Substitutions in an antibody Fv against a Nostocales TPR repeat protein

The surface covered by this antibody Fv was a mostly helical face of the tetratricopeptide TPR_2 repeat protein from Nostocales, where leucines and other nonpolar side chains lay among glutamines and charged residues.

Target sequence: MIKYEQGDKETAIKQWQKAMKIDNKSAEPILALAVALYTKGEQQQAYQLAETALKLDKNFADTNFLKKNLWGDKIIADTQKLLSTPKMKTLLSQLR

Starting design: VH: QVQLVQSGAEVKKPGASVKVSCRASGYDFGFQELHWVRQAPGQGLEWMGWSLPIVGLTNYTQKFQGRVTLTTDTSINTAYMELSRLRPDDTAVYYCARGAPLPSSLQSLDPWGQGTLVTVSS VL: QSVLTQPPSASGSPGQSVTISCTGTSNDIGRYNFVSWYQHHPGKAPKLMIYEVSKRPSGVPDRFSGSKSGNTASLTVSGLQAEDEADYYCNSFAGKGRYVFGGGTKLTVL

Modelled complex:
Amino acid sequence: MIKYEQGDKETAIKQWQKAMKIDNKSAEPILALAVALYTKGEQQQAYQLAETALKLDKNFADTNFLKKNLWGDKIIADTQKLLSTPKMKTLLSQLR
Amino acid sequence: QVQLVQSGAEVKKPGASVKVSCRASGYDFGFQELHWVRQAPGQGLEWMGWSLPIVGLTNYTQKFQGRVTLTTDTSINTAYMELSRLRPDDTAVYYCARGAPLPSSLQSLDPWGQGTLVTVSS
Amino acid sequence: QSVLTQPPSASGSPGQSVTISCTGTSNDIGRYNFVSWYQHHPGKAPKLMIYEVSKRPSGVPDRFSGSKSGNTASLTVSGLQAEDEADYYCNSFAGKGRYVFGGGTKLTVL
Repeated sequence: MIKYEQGDKETAIKQWQKAMKIDNKSAEPILALAVALYTKGEQQQAYQLAETALKLDKNFADTNFLKKNLWGDKIIADTQKLLSTPKMKTLLSQLR
Repeated sequence: QVQLVQSGAEVKKPGASVKVSCRASGYDFGFQELHWVRQAPGQGLEWMGWSLPIVGLTNYTQKFQGRVTLTTDTSINTAYMELSRLRPDDTAVYYCARGAPLPSSLQSLDPWGQGTLVTVSS
Repeated sequence: QSVLTQPPSASGSPGQSVTISCTGTSNDIGRYNFVSWYQHHPGKAPKLMIYEVSKRPSGVPDRFSGSKSGNTASLTVSGLQAEDEADYYCNSFAGKGRYVFGGGTKLTVL
């Protein structure tokens, strides 16, 4: 999170990939990676990872839940951008 | 076109391990779940789990936890399912299947590999 | 329990319609619109026939249709043909990244 808030998305991506190898049951680093890819213009990859993450734990679509998990303001705003897309709105409506 | 090509049939003794490969082509292998499903003789389809190749994330049913290892090698677009401490009731056809959503929609299993028969006999 | 309930068999004559049911719970079929149906001929790979409850992939004839009500999904095969004789499996998302199949239905074309 800290590297993302400082604008160093490439370092943040590498750290999240490493975290996923250690804890392979968490939706958090997958969604964070999806958001970072979305802001880099990799939309299809972002949608695919976000879908997997939210199928694991849909609570990560909730802004208050993200704040409780210590997500920074920048990544929360970028998450809202991703989740506001038509593709993600459709997914979220089907997940409730 | 999307294809999944699996390794050939195997005959194993109880207590051994088997490793089935699934080579993918025609899609973004790293970013889509790859599912494993088996069918024992006279039985229905049984979902085993999936892997997400870009990060090595896996999700198994509890039935196979401790015996199943799902791995991927993104450099050759290949997924592997390893099942250890084989028993005769692990005799089944093992399928890989892409867990990607169809255009503009959500996840389903399409396509499937051709299947790999694993026979476990004493 | 993680098996959706299907009738073990169904049958119909050519040209008729057959409906195969798939009953789950409020934690799978009743909660999500992620039901899919697979046709499986012996010796072949399963084939996706229906996804998202009622959508057909390209190449699947419109005589295959899907629906759900409450905790029960249904596959309807109309204009029954000899080639439709196969096993049919439903599948549903079951939350937390997990999926569950039905027990399967052997469809016989008389």

Binder residues carry H: for the heavy chain or L: for the light chain, and target residues have no prefix. Numbering runs sequentially along each chain, without an antibody scheme. At the start, CDR-H1 and CDR-H2 covered Met20, Ile30, Leu49, Thr52 and Leu56, CDR-H3 reached Glu51, and the light chain gathered around Lys55 and Leu95. All structures, and the direction of every change in binding, came from computation and were never checked by experiment.

1. The first design combined H:Phe31Leu/H:Leu106Phe/L:Tyr99Lys. In the starting parent, H:Phe31 in CDR-H1 rested on Gln45 and Leu49, H:Leu106 in CDR-H3 lay against Glu51, Leu91 and Gln94, and L:Tyr99 in CDR-L3 hydrogen-bonded to Lys55. The combination was predicted to weaken binding. H:Leu31 kept only Gln45, the other new residues found no lasting partner, and H:Asp28 lost its hydrogen bond to Gln45. Any of these losses could have contributed.

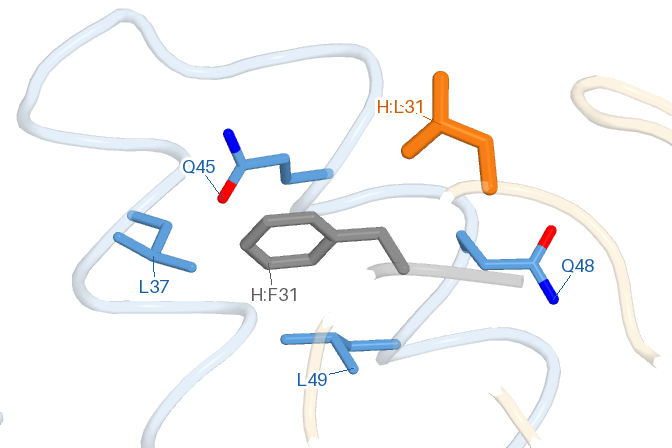
H:Phe31Leu beside Gln45 and Leu49, with the old side chain gray, the new one orange and target residues blue. These views use one predicted model apiece and draw its polar contacts as dashes; the discussion ignores those that don't recur across predictions.

2. L:Gly97Arg changed a CDR-L3 glycine whose backbone hydrogen-bonded to the backbone of Lys55. This was expected to hurt badly. The model could not place the binder with confidence, so no new contacts could be read. A long, positive side chain may have been both crowded and repelled beside Lys55.

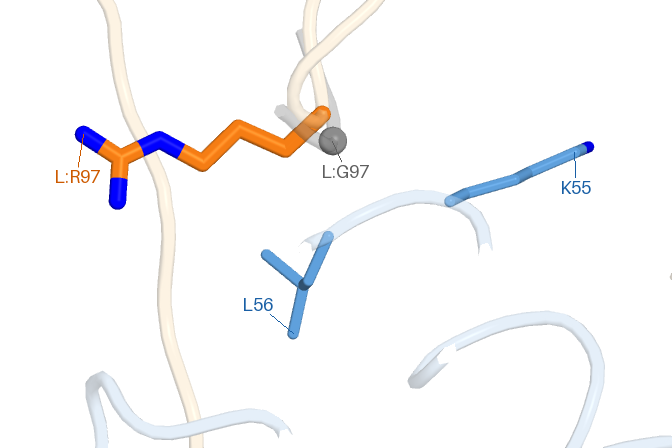
L:Gly97Arg with Lys55 and Leu56.

3. L:Gly97Tyr put an aromatic ring on that same backbone partner of Lys55. The prediction was weaker binding. The backbone bond survived, and the ring lay against Thr52, Lys55 and Leu56, so the contacts did not explain the result. Perhaps the loop accommodated the bulk only with strain.

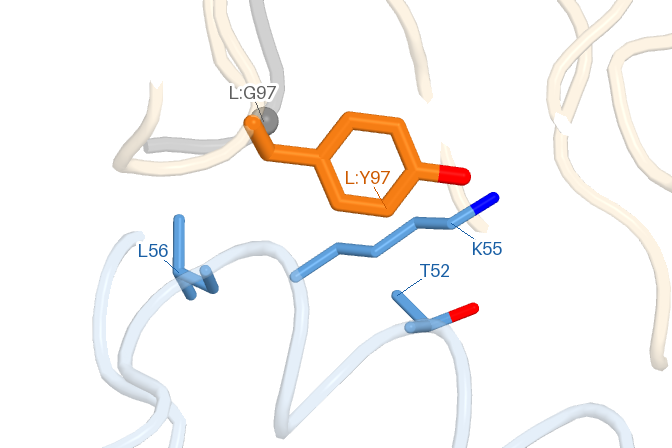
L:Gly97Tyr with Thr52, Lys55 and Leu56.

4. H:Leu106Ile moved the branch point of the CDR-H3 side chain that touched Glu51, Leu91 and Gln94. Predicted binding stayed about the same, and the parent was retained. Isoleucine only grazed Glu51, which suggested that the leucine's packing had been worth little.

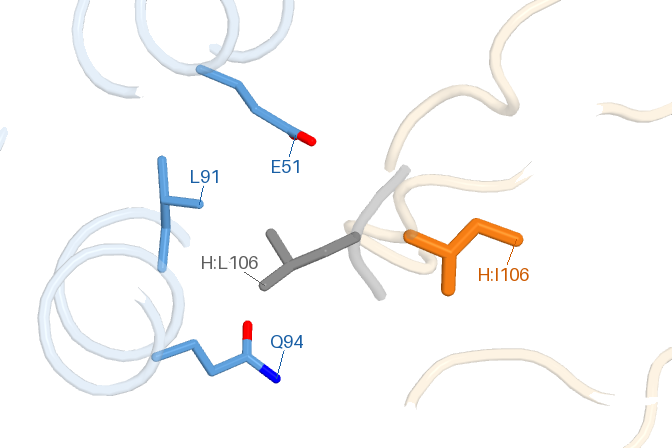
H:Leu106Ile with Glu51, Leu91 and Gln94.

5. H:Leu106Gln replaced the same leucine, against Glu51, Leu91 and Gln94, with a polar amide. It was predicted to strengthen binding, and this design became the parent. The glutamine hydrogen-bonded to Thr52 and to both the side chain and backbone of Gln48, while its own backbone bonded to Glu51. Elsewhere, H:Leu102 met Tyr47, and the backbones of H:Pro103 and L:Asn33 bonded to Lys87 and Gln94, respectively. An amide can both donate and accept hydrogen bonds, which probably suited this polar stretch of helix.

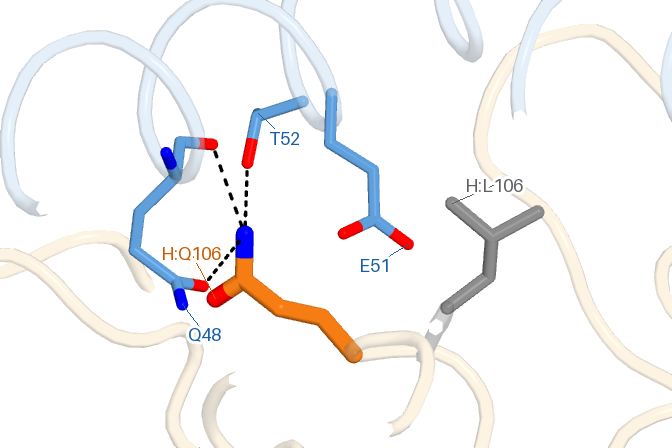
H:Leu106Gln with Gln48, Glu51 and Thr52, the old binder laid onto the new pose.

6. Next door, H:Gln107Asp altered a residue that only brushed Glu51 and Lys55. The substitution was expected to hurt. It placed a negative charge close to Glu51, and repulsion between the carboxylates was the likely cost.

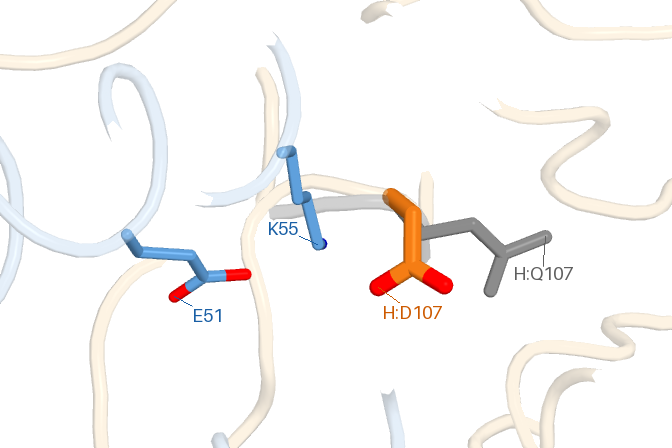
H:Gln107Asp with Glu51 and Lys55.

7. H:Glu33His/L:Arg31Glu/L:Gly97His involved both chains. H:Glu33 had hydrogen-bonded to Thr52, L:Arg31 in CDR-L1 had touched Arg96 near the like-charged Lys58, and L:Gly97 had held the backbone of Lys55. Together they were predicted to weaken binding. H:His33 kept the Thr52 bond, L:Glu31 formed a salt bridge with Lys58, and L:His97 settled much as tyrosine had. However, H:Trp50, H:Leu52 and H:Leu102 came away from Leu56, Leu49 and Tyr47, respectively. Bulk at L:97 may again have been responsible, though the charge reversal was never judged alone.

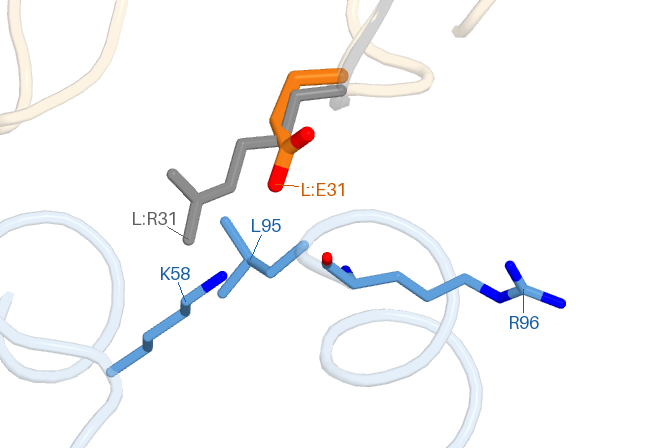
L:Arg31Glu with Lys58, Leu95 and Arg96.

8. The next design carried H:Leu102Gln/H:Gln106Leu/L:Tyr32Met. In the parent, H:Leu102 leaned on Tyr47 and Lys87, H:Gln106 bonded to Gln48, Glu51 and Thr52, and L:Tyr32 covered Leu95. Binding was predicted to weaken. H:Gln102 made only glancing contacts, H:Leu106 returned to Leu91 and Gln94, and L:Met32 stayed on Leu95. Losing the hydrogen bonds at H:106 was a plausible cause, given design 5, but the other substitutions may have shared in it.

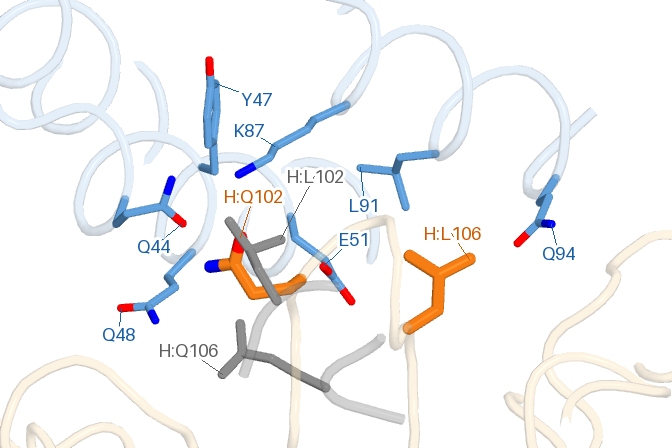
H:Leu102Gln/H:Gln106Leu with Tyr47, Gln48, Glu51, Lys87, Leu91 and Gln94.

9. H:Leu57Ala/H:Gly99Leu/H:Ser104Glu spanned two heavy-chain loops. H:Leu57 in CDR-H2 had rested on Asn24 and Ile30, while in CDR-H3, H:Gly99 had no stable contact and H:Ser104 skimmed Lys87. The set was expected to help, and it was carried forward as the new parent. H:Ala57 kept Ile30, H:Leu99 just reached Lys55, and H:Glu104 had no regular partner. H:Leu52 gained Ile30 and H:Ile54 gained Leu49, while L:Asn33 and L:Glu52 let go of Gln94. CDR-H2 may have seated more closely on the nonpolar patch, although no single substitution could be credited.

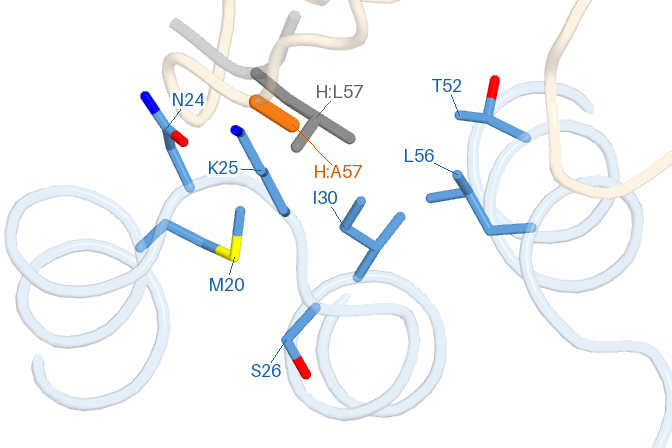
H:Leu57Ala with Met20, Asn24, Ile30 and their neighbours.

10. In H:Leu52Tyr/H:Leu102Ile/L:Tyr32Phe, the outgoing H:Leu52 had sat on Ile30, Leu49 and Thr52, H:Leu102 no longer had a steady partner, and L:Tyr32 had covered Leu95. The design was predicted to bind more weakly. H:Tyr52 hydrogen-bonded to the backbone of Leu49 but left Ile30, H:Ile102 reached Gln44, Glu51 and Lys87, and L:Phe32 kept Leu95. H:Ile54 and H:Ala57 lost their packing, so the larger ring may have propped CDR-H2 away from the target.

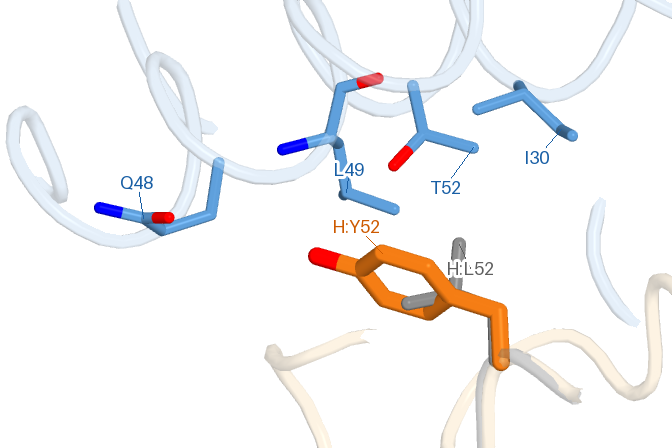
H:Leu52Tyr with Ile30, Leu49 and Thr52.

11. H:Ala57Val/L:Glu52Tyr/L:Phe93Met replaced an alanine on Ile30, a CDR-L2 glutamate at the edge of Gln94, and a CDR-L3 ring against Lys55. These substitutions were expected to hurt. Valine added Met20 and Asn24, tyrosine grazed Thr90 and Gln94, and methionine stayed on Lys55. Despite new backbone hydrogen bonds elsewhere, H:Leu52 lost Ile30, H:Ile54 lost Leu49 and H:Tyr60 lost Lys25. Either a shifted CDR-H2 or the missing ring could have mattered.

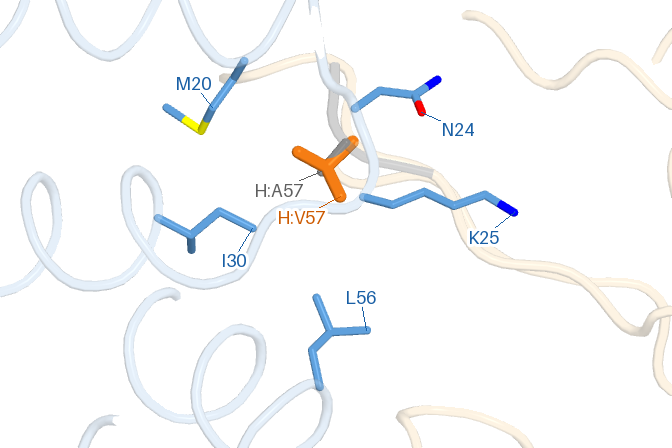
H:Ala57Val with Met20, Asn24 and Ile30.

12. H:Thr58Asn exchanged a CDR-H2 residue that hydrogen-bonded to Asn24 through both backbone and side chain. It was expected neither to help nor to hurt, and was not kept. Only the backbone bond remained, implying that the threonine hydroxyl added little.

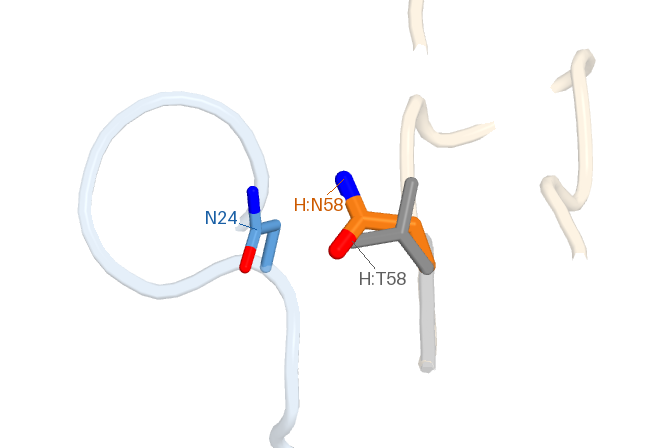
H:Thr58Asn with Asn24.

13. H:Leu102Val shortened a CDR-H3 side chain that had no persistent contact. Predicted binding was essentially unchanged, and the parent stayed. Valine touched Lys87 while H:Ala57 slipped off Ile30, possibly an even trade of minor contacts.

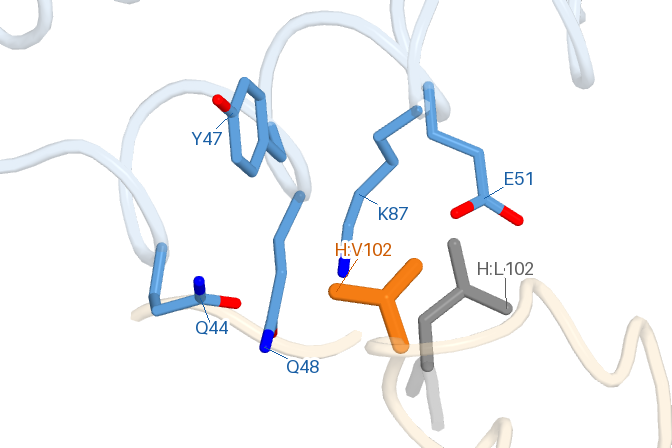
H:Leu102Val with Tyr47, Glu51 and Lys87.

14. H:Gly56Gln/H:Thr58Leu/L:Tyr32Leu changed a glycine that brushed Asn24, the threonine bonded to Asn24, and the tyrosine over Leu95. Weaker binding was predicted. H:Gln56 still hardly met Asn24, H:Leu58 kept the backbone bond and lay against that residue, and L:Leu32 remained on Leu95. The light chain gained contacts with Leu95, but H:Leu52 and H:Ala57 lost Ile30, and H:Ile54 lost Leu49. Replacing the glycine might have reshaped CDR-H2, although that substitution was not isolated.

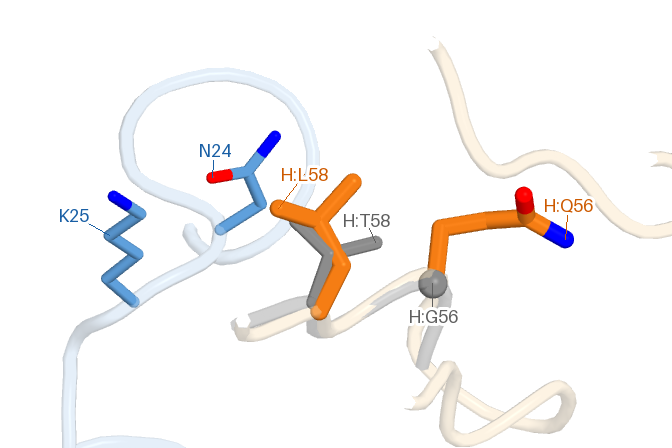
H:Gly56Gln/H:Thr58Leu with Asn24 and Lys25.

15. H:Leu52Gly removed the side chain lying across Ile30, Leu49 and Thr52. This was predicted to weaken binding greatly. Glycine made no lasting contact, and H:Val55 took the place of H:Ile54 on Leu49. The likely cost was a gap over the nonpolar patch, perhaps together with a looser loop.

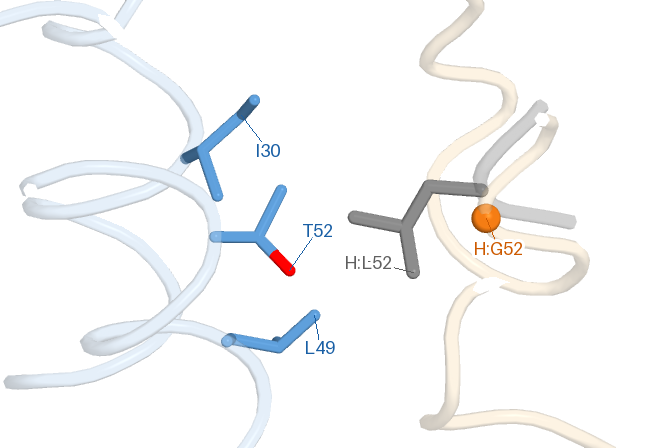
H:Leu52Gly with Ile30, Leu49 and Thr52.

16. H:Ala57Phe put a large ring where a methyl group had touched Ile30. The prediction showed no clear change in binding, so alanine stayed. Phenylalanine spread across Met20, Asn24, Lys25, Ser26, Ile30 and Leu56, but H:Leu52 lost Thr52, H:Ile54 lost Leu49, and H:Thr58 lost its backbone bond to Asn24. The ring apparently gained about as much as it cost its neighbours.

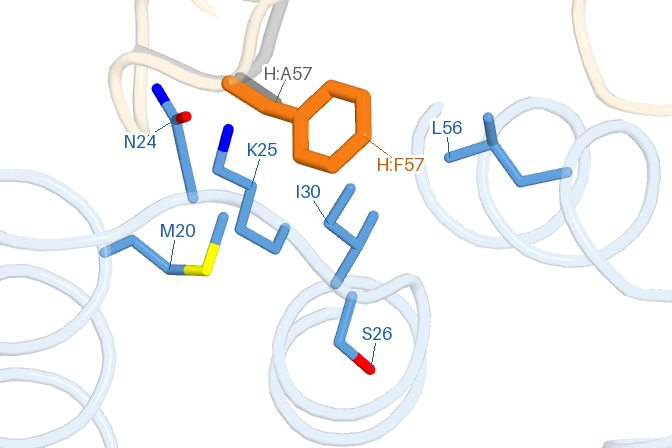
H:Ala57Phe with Met20, Asn24, Lys25, Ser26, Ile30 and Leu56.

17. L:Gly97Ala added a methyl group to the glycine bonded to the backbone of Lys55. Binding was expected to remain about level, and the parent was kept. Alanine preserved the bond and touched Lys55 and Leu56, while CDR-H2 shed some packing on Ile30 and Leu49. The position seemed to tolerate a small side chain better than a large one. Similar CDR-H2 losses had appeared in designs 10, 11 and 14, so they probably did not explain those outcomes on their own.

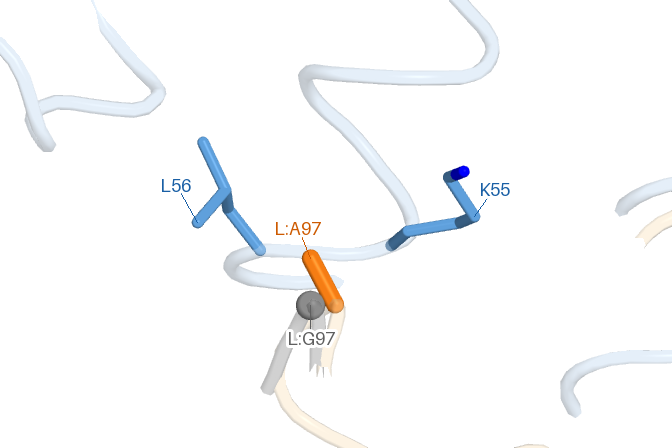
L:Gly97Ala with Lys55 and Leu56.

18. H:Leu99Pro replaced a CDR-H3 leucine that scarcely reached Lys55. Its predicted effect was neutral, and it was not adopted. Proline had no stable contact, and H:Gln32 came to rest on Gln48. The leucine side chain therefore seemed to contribute little directly.

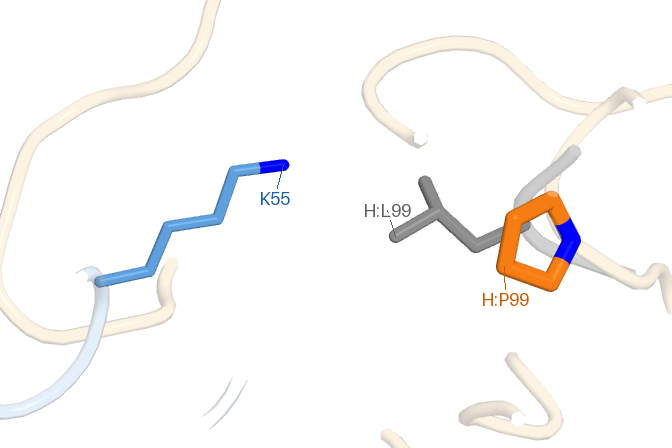
H:Leu99Pro with Lys55.

The best design overall was design 9, which carried H:Leu57Ala/H:Gly99Leu/H:Ser104Glu/H:Leu106Gln. It was predicted to bind far more strongly than the starting design, with moderate confidence in the modelled interface.

Final design: VH: QVQLVQSGAEVKKPGASVKVSCRASGYDFGFQELHWVRQAPGQGLEWMGWSLPIVGATNYTQKFQGRVTLTTDTSINTAYMELSRLRPDDTAVYYCARLAPLPESQQSLDPWGQGTLVTVSS VL: QSVLTQPPSASGSPGQSVTISCTGTSNDIGRYNFVSWYQHHPGKAPKLMIYEVSKRPSGVPDRFSGSKSGNTASLTVSGLQAEDEADYYCNSFAGKGRYVFGGGTKLTVL

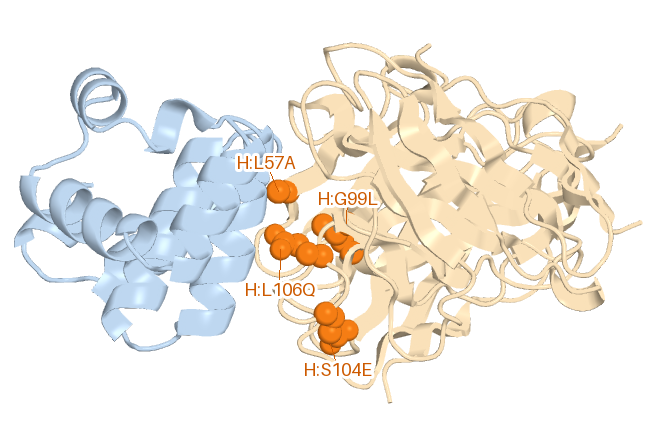
The whole final complex, with the target pale blue, the binder pale orange and the side chains that differ from the start as orange spheres.

What did this target want from a binder? The predictions favored nonpolar cover for the patch formed by Met20, Ile30, Leu49, Thr52 and Leu56, supplied by H:Phe31, H:Trp50, H:Leu52, H:Ile54 and H:Val55. The clearest case was leucine at H:52, whereas H:57 accepted alanine and phenylalanine about equally. Hydrogen bonds bordered this cover, from H:Asp28 to Gln45, from H:Glu33 to Thr52, and from the backbone of H:58 to Asn24.

Near Gln48 and Glu51, the predictions favored neutral amides at H:106 and H:107. Glutamine did better than leucine at H:106, although its hydrogen bonds were not a steady feature of the final model, where H:Gln107 bonded to Glu51. Around Lys55, they favored glycine or alanine at L:97, with its backbone bond intact. The aromatic residues L:Phe93 and L:Tyr99 on Lys55, and L:Tyr32 on Leu95, were replaced only in combinations, all of which were expected to hurt.

The choices to avoid, by these predictions, were stripping the side chain from H:52, placing aspartate at H:107 beside Glu51, and putting bulk at L:97, especially arginine. Extra contacts at one residue were a poor guide to predicted strength, since they often came with losses elsewhere in the interface.